# Side-chain replacements in a nanobody against CcmK/EutM

The target was the microcompartment protein CcmK/EutM from Pseudomonadota.

Target sequence: MEKDLARHVIRVAFRNAAELQGLLVLLKEHCSAEEYKVYAAGIASAIDGIGAGLTNKVLSSHPDLAEEIEASLAKYDRLI

Starting nanobody, numbered sequentially like the target: QVQLQESGGGLVMTGGSLRLSCAVSGRTSSNYILAWFRQAPGKEREFVSGMSGLTGRTYSADSVKDRFTISRDKTKNTVYLQMNSLKPEDTAVYYCAAGSAGRLSRATNPDYYPYWGQGTQVTVSS

Predicted starting complex, target first:
């Protein structure tokens, strides 16, 4: 996988994980504790799947992207 | 699924030091933050220190950044919190937590962390 495609895959992975993570607070505010627990477990599992299936695999081939990602998160609070 | 277990809490005199450990097991992602939170009686959980899974970059609350250091041993899958110059106001249950690194601004909010340990008590006596 060429580096420009790897950047795109990682960008999509981070954006989707961040979107799913945002549901945790929203659901905690509007659901019972019992219902929240069920959805929070599912959301955590989905995020873990994105990490294992996309993020970790791309970074194993392009480890230099890790600092680029961290710098983007520090500057913009998201990966752009 | 991630499992976290804290250890190393105890009683220590003001000015003393303590090192907490968090054993991490299960499937982790490079895009997670491993963080320490604490909760004093009658108070909300507050962020203490966190570490990026991507680079190992660390982040600490202003109240502890000169005294507490987060570190990890990748070979043992363990994260540490070294606490120096302890004060009575550091008395709390200390929790290890894991969550996504999708927004750095979320790292200090415990509601964004789906994985938690059971906690270890730290008591600082005068």
């Amino acid at each position: 996988m060429e580096k420009d495609l790897a950047r795109h895959v990682i960008r999509v992975a981070f954006r989707n994980a961040a979107e799913l993570q945002g549901l945790l607070v929203l659901l905690k505010e509007h659901c019972s504790a019992e219902e929240y627990k069920v959805y929070a477990a599912g959301i955590a599992s989905a995020i873990d799947g994105i990490g294992a299936g996309l993020t970790n695999k791309v970074l194993s081939s392009h480890p230099d992207l890790a600092e680029e990602i961290e710098a983007s998160l520090a500057k913009y609070d998201r990966l752009i | 699924q991630v499992q976290l277990q804290e250890s190393g809490g105890g009683l220590v005199m003001t000015g003393g030091s303590l090192r907490l450990s968090c054993a991490v097991s299960g499937r982790t992602s490079s895009n997670y933050i491993l963080a320490w939170f604490r909760q004093a009686p009658g108070k909300e959980r507050e962020f203490v220190s966190g570490m990026s899974g991507l680079t190992g970059r660390t982040y600490s609350a202003d109240s502890v950044k000169d005294r507490f250091t987060i570190s990890r041993d990748k070979t043992k899958n363990t994260v540490y919190l070294q606490m120096n110059s302890l004060k009575p106001e550091d008395t709390a249950v200390y929790y290890c937590a894991a969550g996504s690194a999708g927004r750095l601004s979320r790292a200090t909010n415990p509601d964004y962390y789906p994985y938690w340990g059971q906690g270890t008590q730290v008591t600082v006596s005068s």

All structures and binding outcomes here were computed, and none was measured experimentally.

1. With N to F at position 31, R to L at 103 and Y to W at 112, the binder was predicted to fall far short of the starting design. F31 lost the packing on target F14, and L103 lost that on target A18, D77 and R78. W112 still held target Q21 but exchanged V25 for G22. Three hydrogen bonds disappeared elsewhere, so the larger or oilier side chains may have disturbed their neighbors.

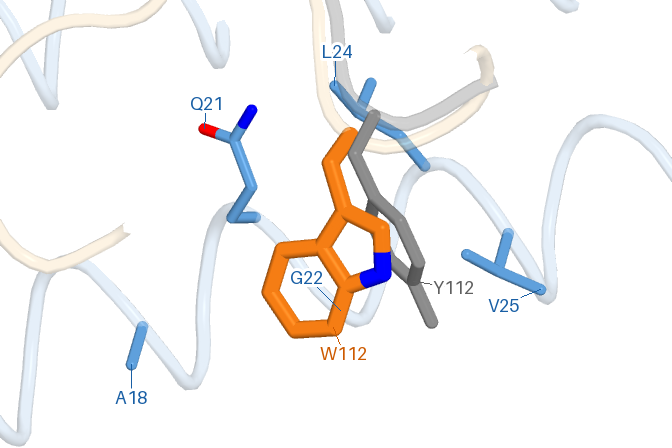
Y to W at 112 near target Q21, G22 and V25, with the old side chain gray, the new orange and target residues blue. Here and below, any dashes link polar atoms that lie close in one sampled model; a bond that most other predictions lack is treated as absent in the text.

2. When the binder carried R to L at position 27, S to D at 29 and R to E at 103, its predicted affinity held steady. E103 formed a salt bridge with target R78 but sat near target D77, trading one like-charge pairing for another. L27 lost contact with target D48, while D29 still packed on target G51.

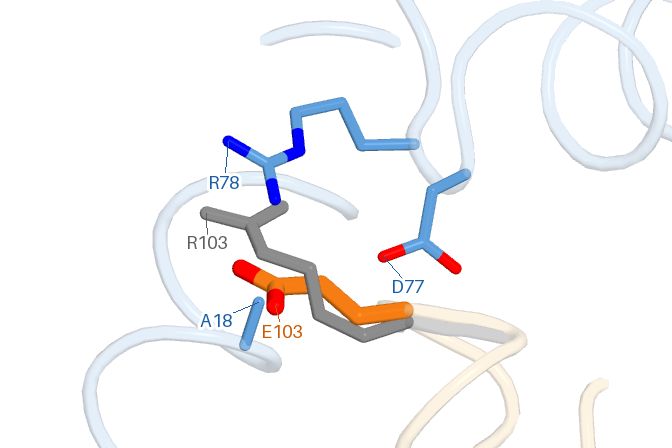
R to E at 103, with target A18, D77 and R78.

3. Y to S at position 115 was a neutral change in the prediction. Tyrosine had packed on target A44 and D48 and hydrogen-bonded to D48, whereas serine only grazed A44. A new bond from the backbone of binder V2 to target D48 may have compensated.

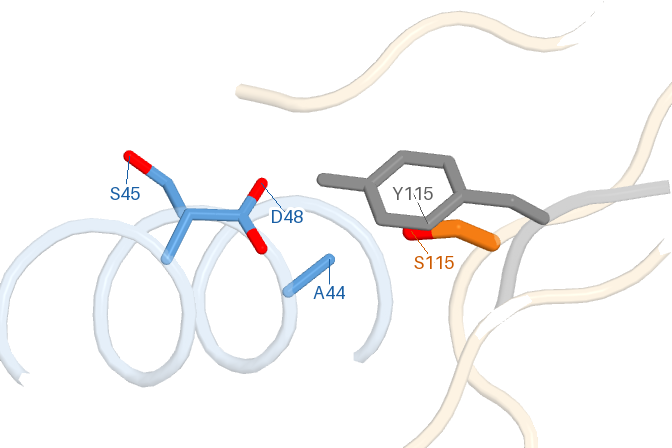
Y to S at 115, with target A44, S45 and D48.

4. With R to T at position 27, G to D at 102, L to R at 104 and Y to N at 112, the modelled binder did far worse than the starting design. D102 reached target A18, but T27, R104 and N112 gave up packing on target D48, A74 and V25, respectively. Placing a charge at 102, near the nonpolar target F14 and L73, may have added to the cost.

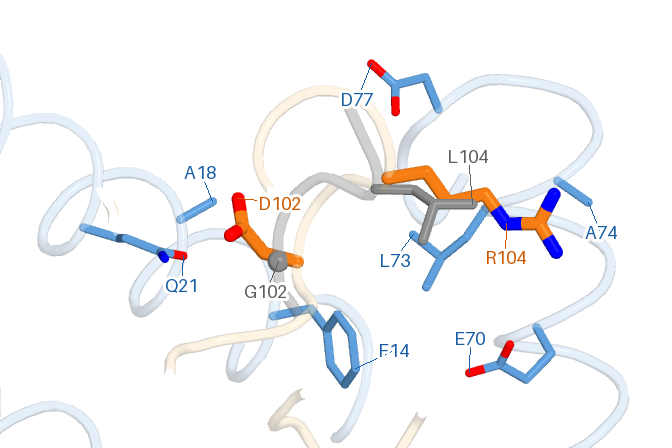
G to D at 102 and L to R at 104, with target F14, A18, L73, A74 and D77.

5. When the binder carried R to L at position 57, its predicted affinity rose. Both side chains packed on target E70, and the contacts did not explain the gain. This became the working design.

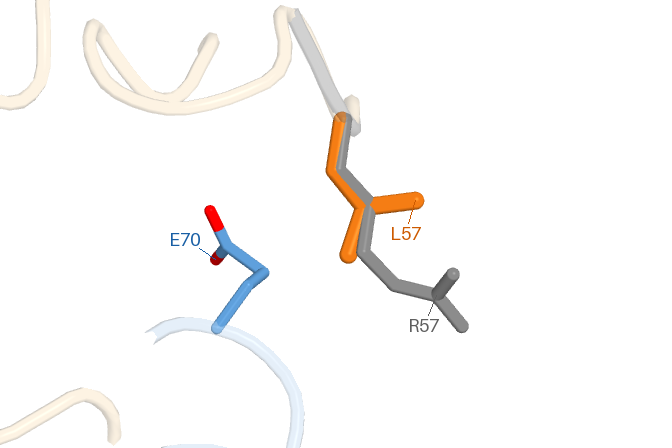
R to L at 57, with target E70.

6. Together, S to D at position 30, L back to R at 57, G to L at 102 and L to K at 104 gave a predicted improvement. Where glycine had made only glancing contact, L102 packed on target F14, A17, A18 and Q21, plausibly filling a largely nonpolar space. R57 formed a salt bridge with target E70. D30 and K104 kept their backbone bonds to target N56 and D77, although position 30 lost its side-chain bond and 104 its packing on target L73 and A74. No replacement could be credited alone, and all four entered the working design.

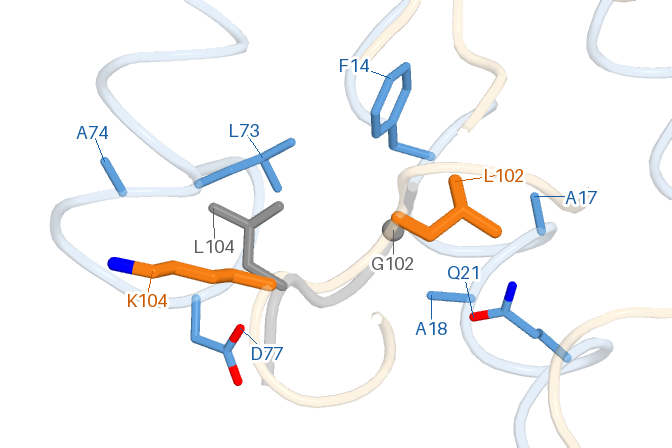
G to L at 102 and L to K at 104, with target F14, A17, A18, Q21 and D77.

7. With S to N at position 29, S to A at 100 and R to W at 106, the binder was predicted to underperform the working design. N29 added a hydrogen bond to target N56, but A100 lost the backbone bond to target Q21. W106 replaced arginine's bonds to target Q21 and the A18 backbone with packing, probably a poor substitute.

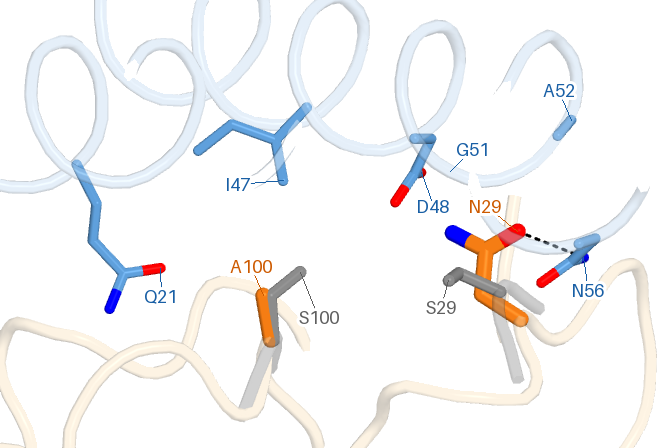
S to N at 29 and S to A at 100, with target Q21, G51 and N56.

8. When the binder carried S to L at position 105, its predicted affinity fell sharply. Serine had bonded to target D77 through both backbone and hydroxyl, whereas leucine made no lasting contact. The binder shifted, and its D30 left target N56. The small polar side chain apparently helped anchor the CDR3 loop.

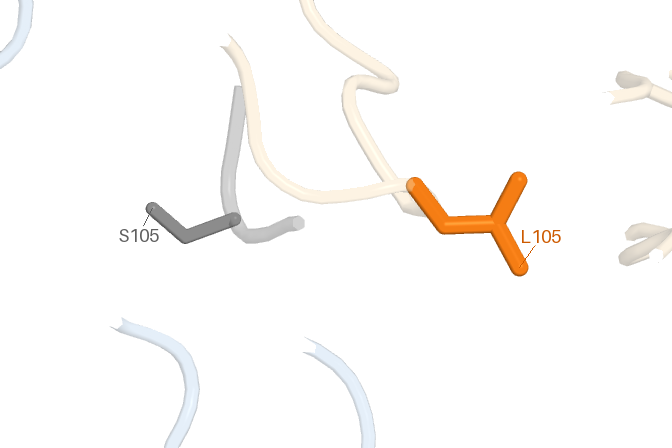
S to L at 105, with the old binder laid onto the new pose.

9. L to T at position 54, S to V at 105 and Y to F at 115 amounted to a large predicted setback. T54 lost the packing on target I69. V105 kept the backbone bond to target D77, but neither it nor F115 had a hydroxyl for the former side-chain bonds to target D77 and D48. The binder again shifted.

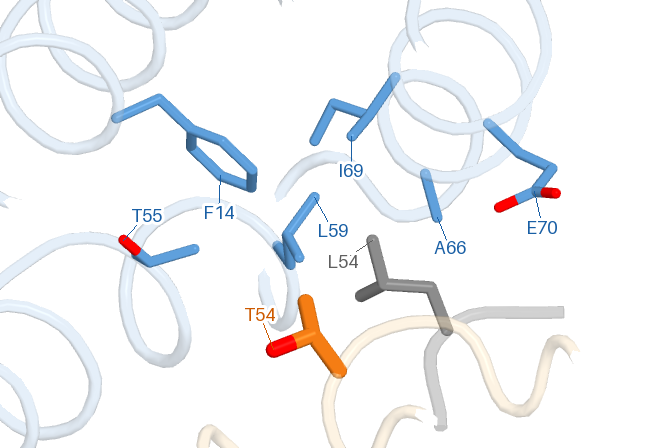
L to T at 54, with target F14, L59, A66 and I69.

10. With only S to N at position 29, the modelled binder matched the working design. Asparagine kept the packing on target G51 and added hydrogen bonds to target N56 and the D48 backbone. These brought no evident benefit, perhaps because they displaced bonds to water, and the replacement was not kept.

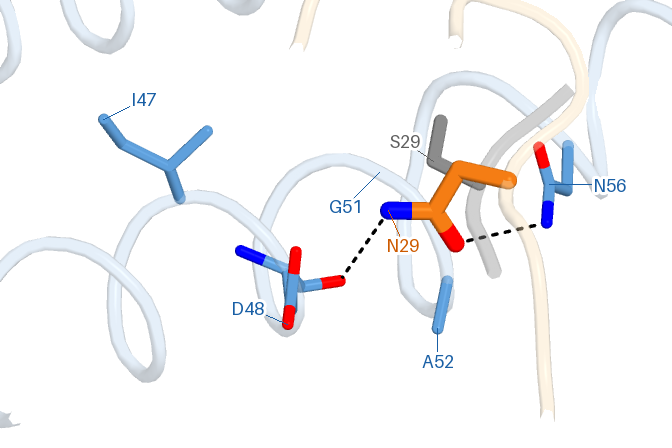
S to N at 29, with target D48, G51 and N56.

11. When the binder carried D to E at position 30, S to G at 100, R to K at 103 and S to N at 105, its predicted affinity dropped steeply. K103 gained a bond to the target D77 backbone, but N105 lost both bonds to that residue. E30 stopped packing on target N56, and G100 no longer bonded to target Q21. Binder L102 also lost most of its packing, suggesting a loosened CDR3.

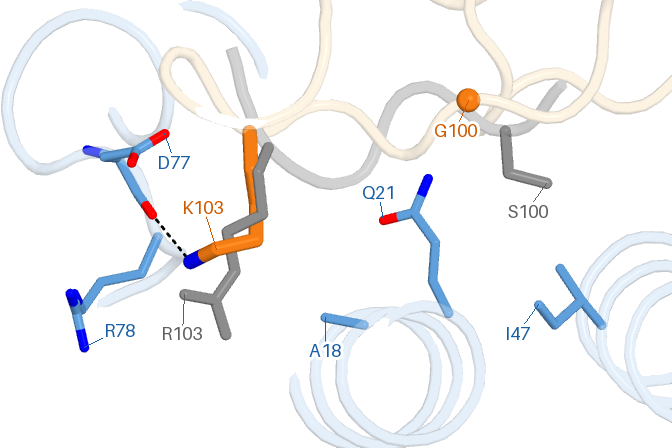
R to K at 103 and S to G at 100, with target Q21, D77 and R78.

12. R to E at position 57, Y to K at 59, R to A at 103 and Y to P at 112 made for a large predicted setback. No reliable binding arrangement emerged, so new contacts could not be assessed. Binder R57 and Y59 had both engaged target E70, which a glutamate at 57 might repel. Proline may also have distorted the loop where Y112 had covered target Q21 and V25.

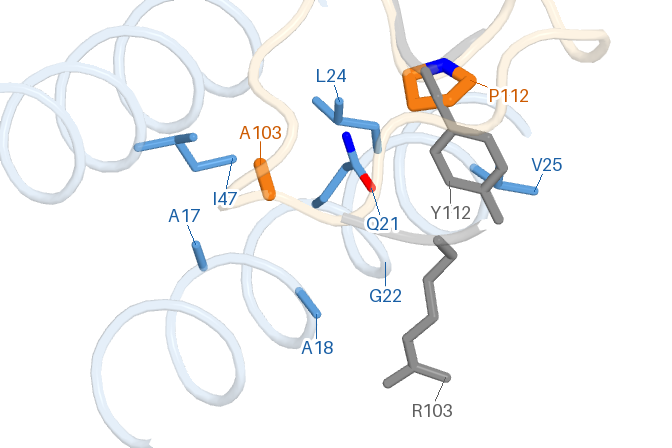
R to A at 103 and Y to P at 112, laid onto the earlier pose, with target A18, Q21 and V25.

13. With S to D at position 105, R to T at 106 and P to V at 114, the binder was predicted to trail the working design badly. V114 extended its packing from target A44 to L24 and A40. However, D105 put a negative charge beside target D77, and the short T106 lost the bonds to target A18 and Q21. These polar losses probably outweighed the added packing.

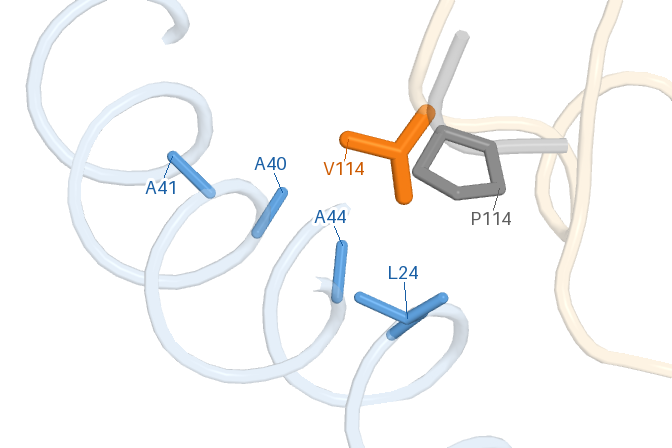
P to V at 114, with target L24, A40 and A44.

14. When the binder carried N to D at position 31, S to A at 100, A to G at 101 and K to G at 104, its predicted affinity fell sharply. The binder moved: D31 went from target F14 to N56, and A100 from target Q21 to D48, G51 and A52. G104 lost the backbone bond to target D77. The two glycines may have left CDR3 too flexible.

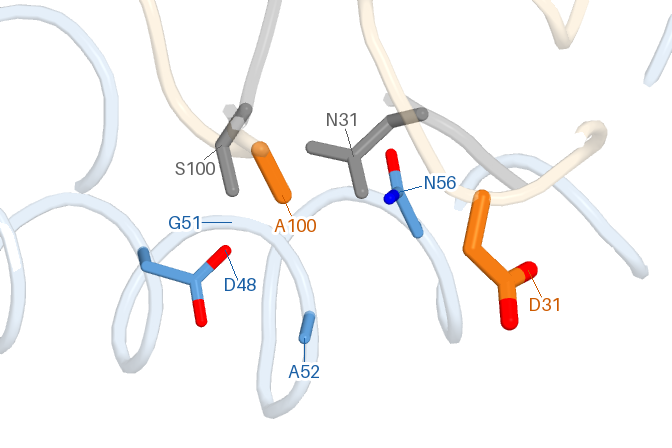
S to A at 100 and N to D at 31, with target D48, G51, A52 and N56 and the old binder laid onto the new pose.

15. R to G at position 106 was a large predicted setback. The hydrogen bonds to target Q21 and the A18 backbone vanished, as did the bond from binder S100 to target Q21. The long, hydrogen-donating arginine therefore seemed to support neighboring contacts as well as its own.

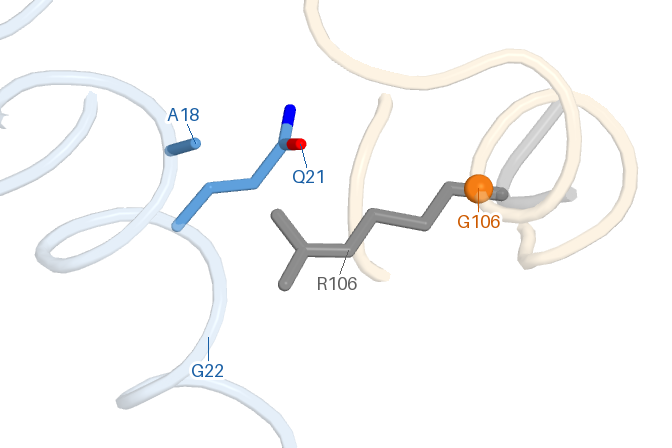
R to G at 106, with target A18, Q21 and G22.

16. With D to L at position 30, K to D at 104 and R to W at 106, the modelled binder underperformed the working design. L30 added packing on target L59. D104 kept its backbone bond to target D77 but brought like charges together, and W106 again exchanged hydrogen bonds for packing. Binder S52 and Y59 also lost their bonds to target E70.

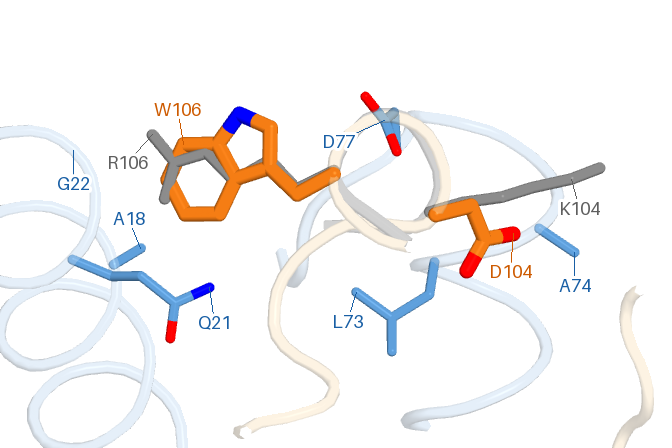
R to W at 106 and K to D at 104, with target A18, Q21, G22 and D77.

17. When the binder carried S to N at position 29, D to R at 30 and N to D at 31, its predicted affinity rose. N29 bonded to target N56 and the D48 backbone, and its packing spread from target G51 to A52 and N56. R30 kept its hold on target N56 and reached target L59. D31 largely withdrew from target F14, while binder Y32 gained a bond to target D48. Since N29 alone had been neutral, the gain presumably required one or both neighboring replacements. All three entered the working design.

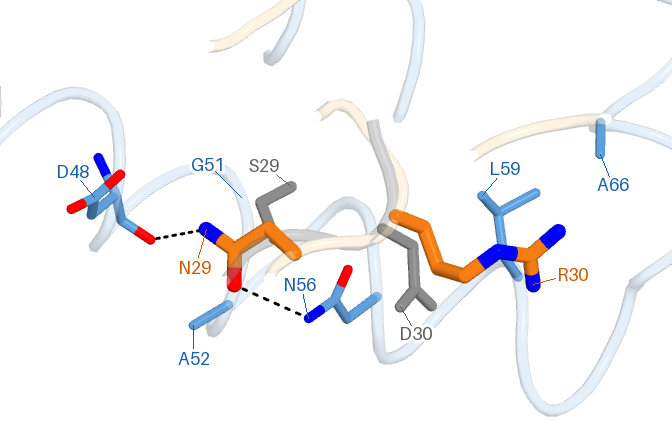
S to N at 29 and D to R at 30, with target D48, G51, A52, N56 and L59.

18. L to I at position 54, Y to L at 59, Y to F at 112 and Y to F at 115 were a predicted setback. I54 moved from target I69 to A66, while F112 preserved the packing on target Q21, L24 and V25. Binder L59 and F115 lost the hydrogen bonds to target E70 and D48, respectively, so the missing hydroxyls may have contributed.

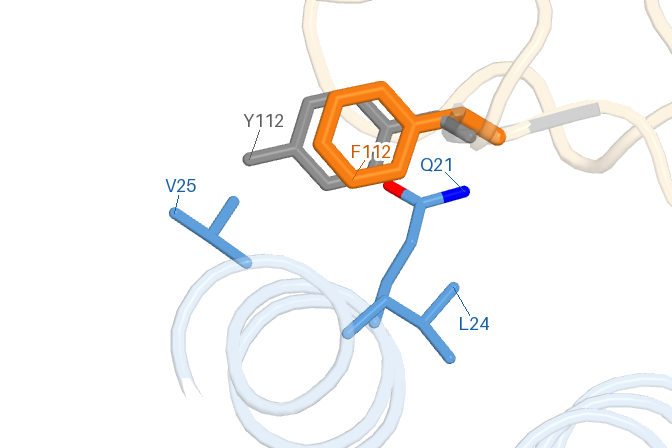
Y to F at 112, with target Q21, L24 and V25.

Design 17 was the best overall, with a confidently modelled interface and far better predicted binding than the start. It carried the new residues N29, R30, D31, L102 and K104.

Final sequence: QVQLQESGGGLVMTGGSLRLSCAVSGRTNRDYILAWFRQAPGKEREFVSGMSGLTGRTYSADSVKDRFTISRDKTKNTVYLQMNSLKPEDTAVYYCAAGSALRKSRATNPDYYPYWGQGTQVTVSS

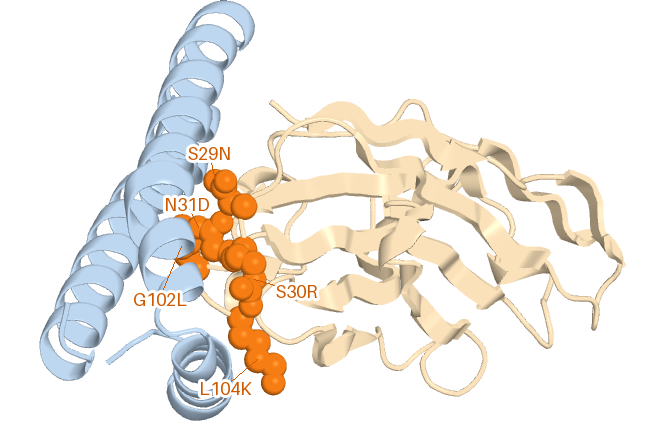
The final complex, with the target pale blue, the binder pale orange and side chains differing from the start as orange spheres.

The predictions favored a binder anchored through CDR3, with serine at 105 bonding to target D77 and arginine at 106 bonding to target Q21 and the A18 backbone. These had the clearest support from single replacements. Evidence from combined replacements favored leucine at 102 against target F14, A17 and A18, an aromatic ring at 112 over target V25, and N29, R30 and D31 together in CDR1, where the first two met target N56. In CDR2, the best design kept hydroxyls at 52, 55 and 59 around target E70, and L54 on target I69. Positions 57 and 115 each tolerated a very different side chain in an early design. The predictions disfavored replacing S105 or R106 and, less certainly, acidic residues at 104 or 105 beside target D77 and new glycines or prolines in CDR3.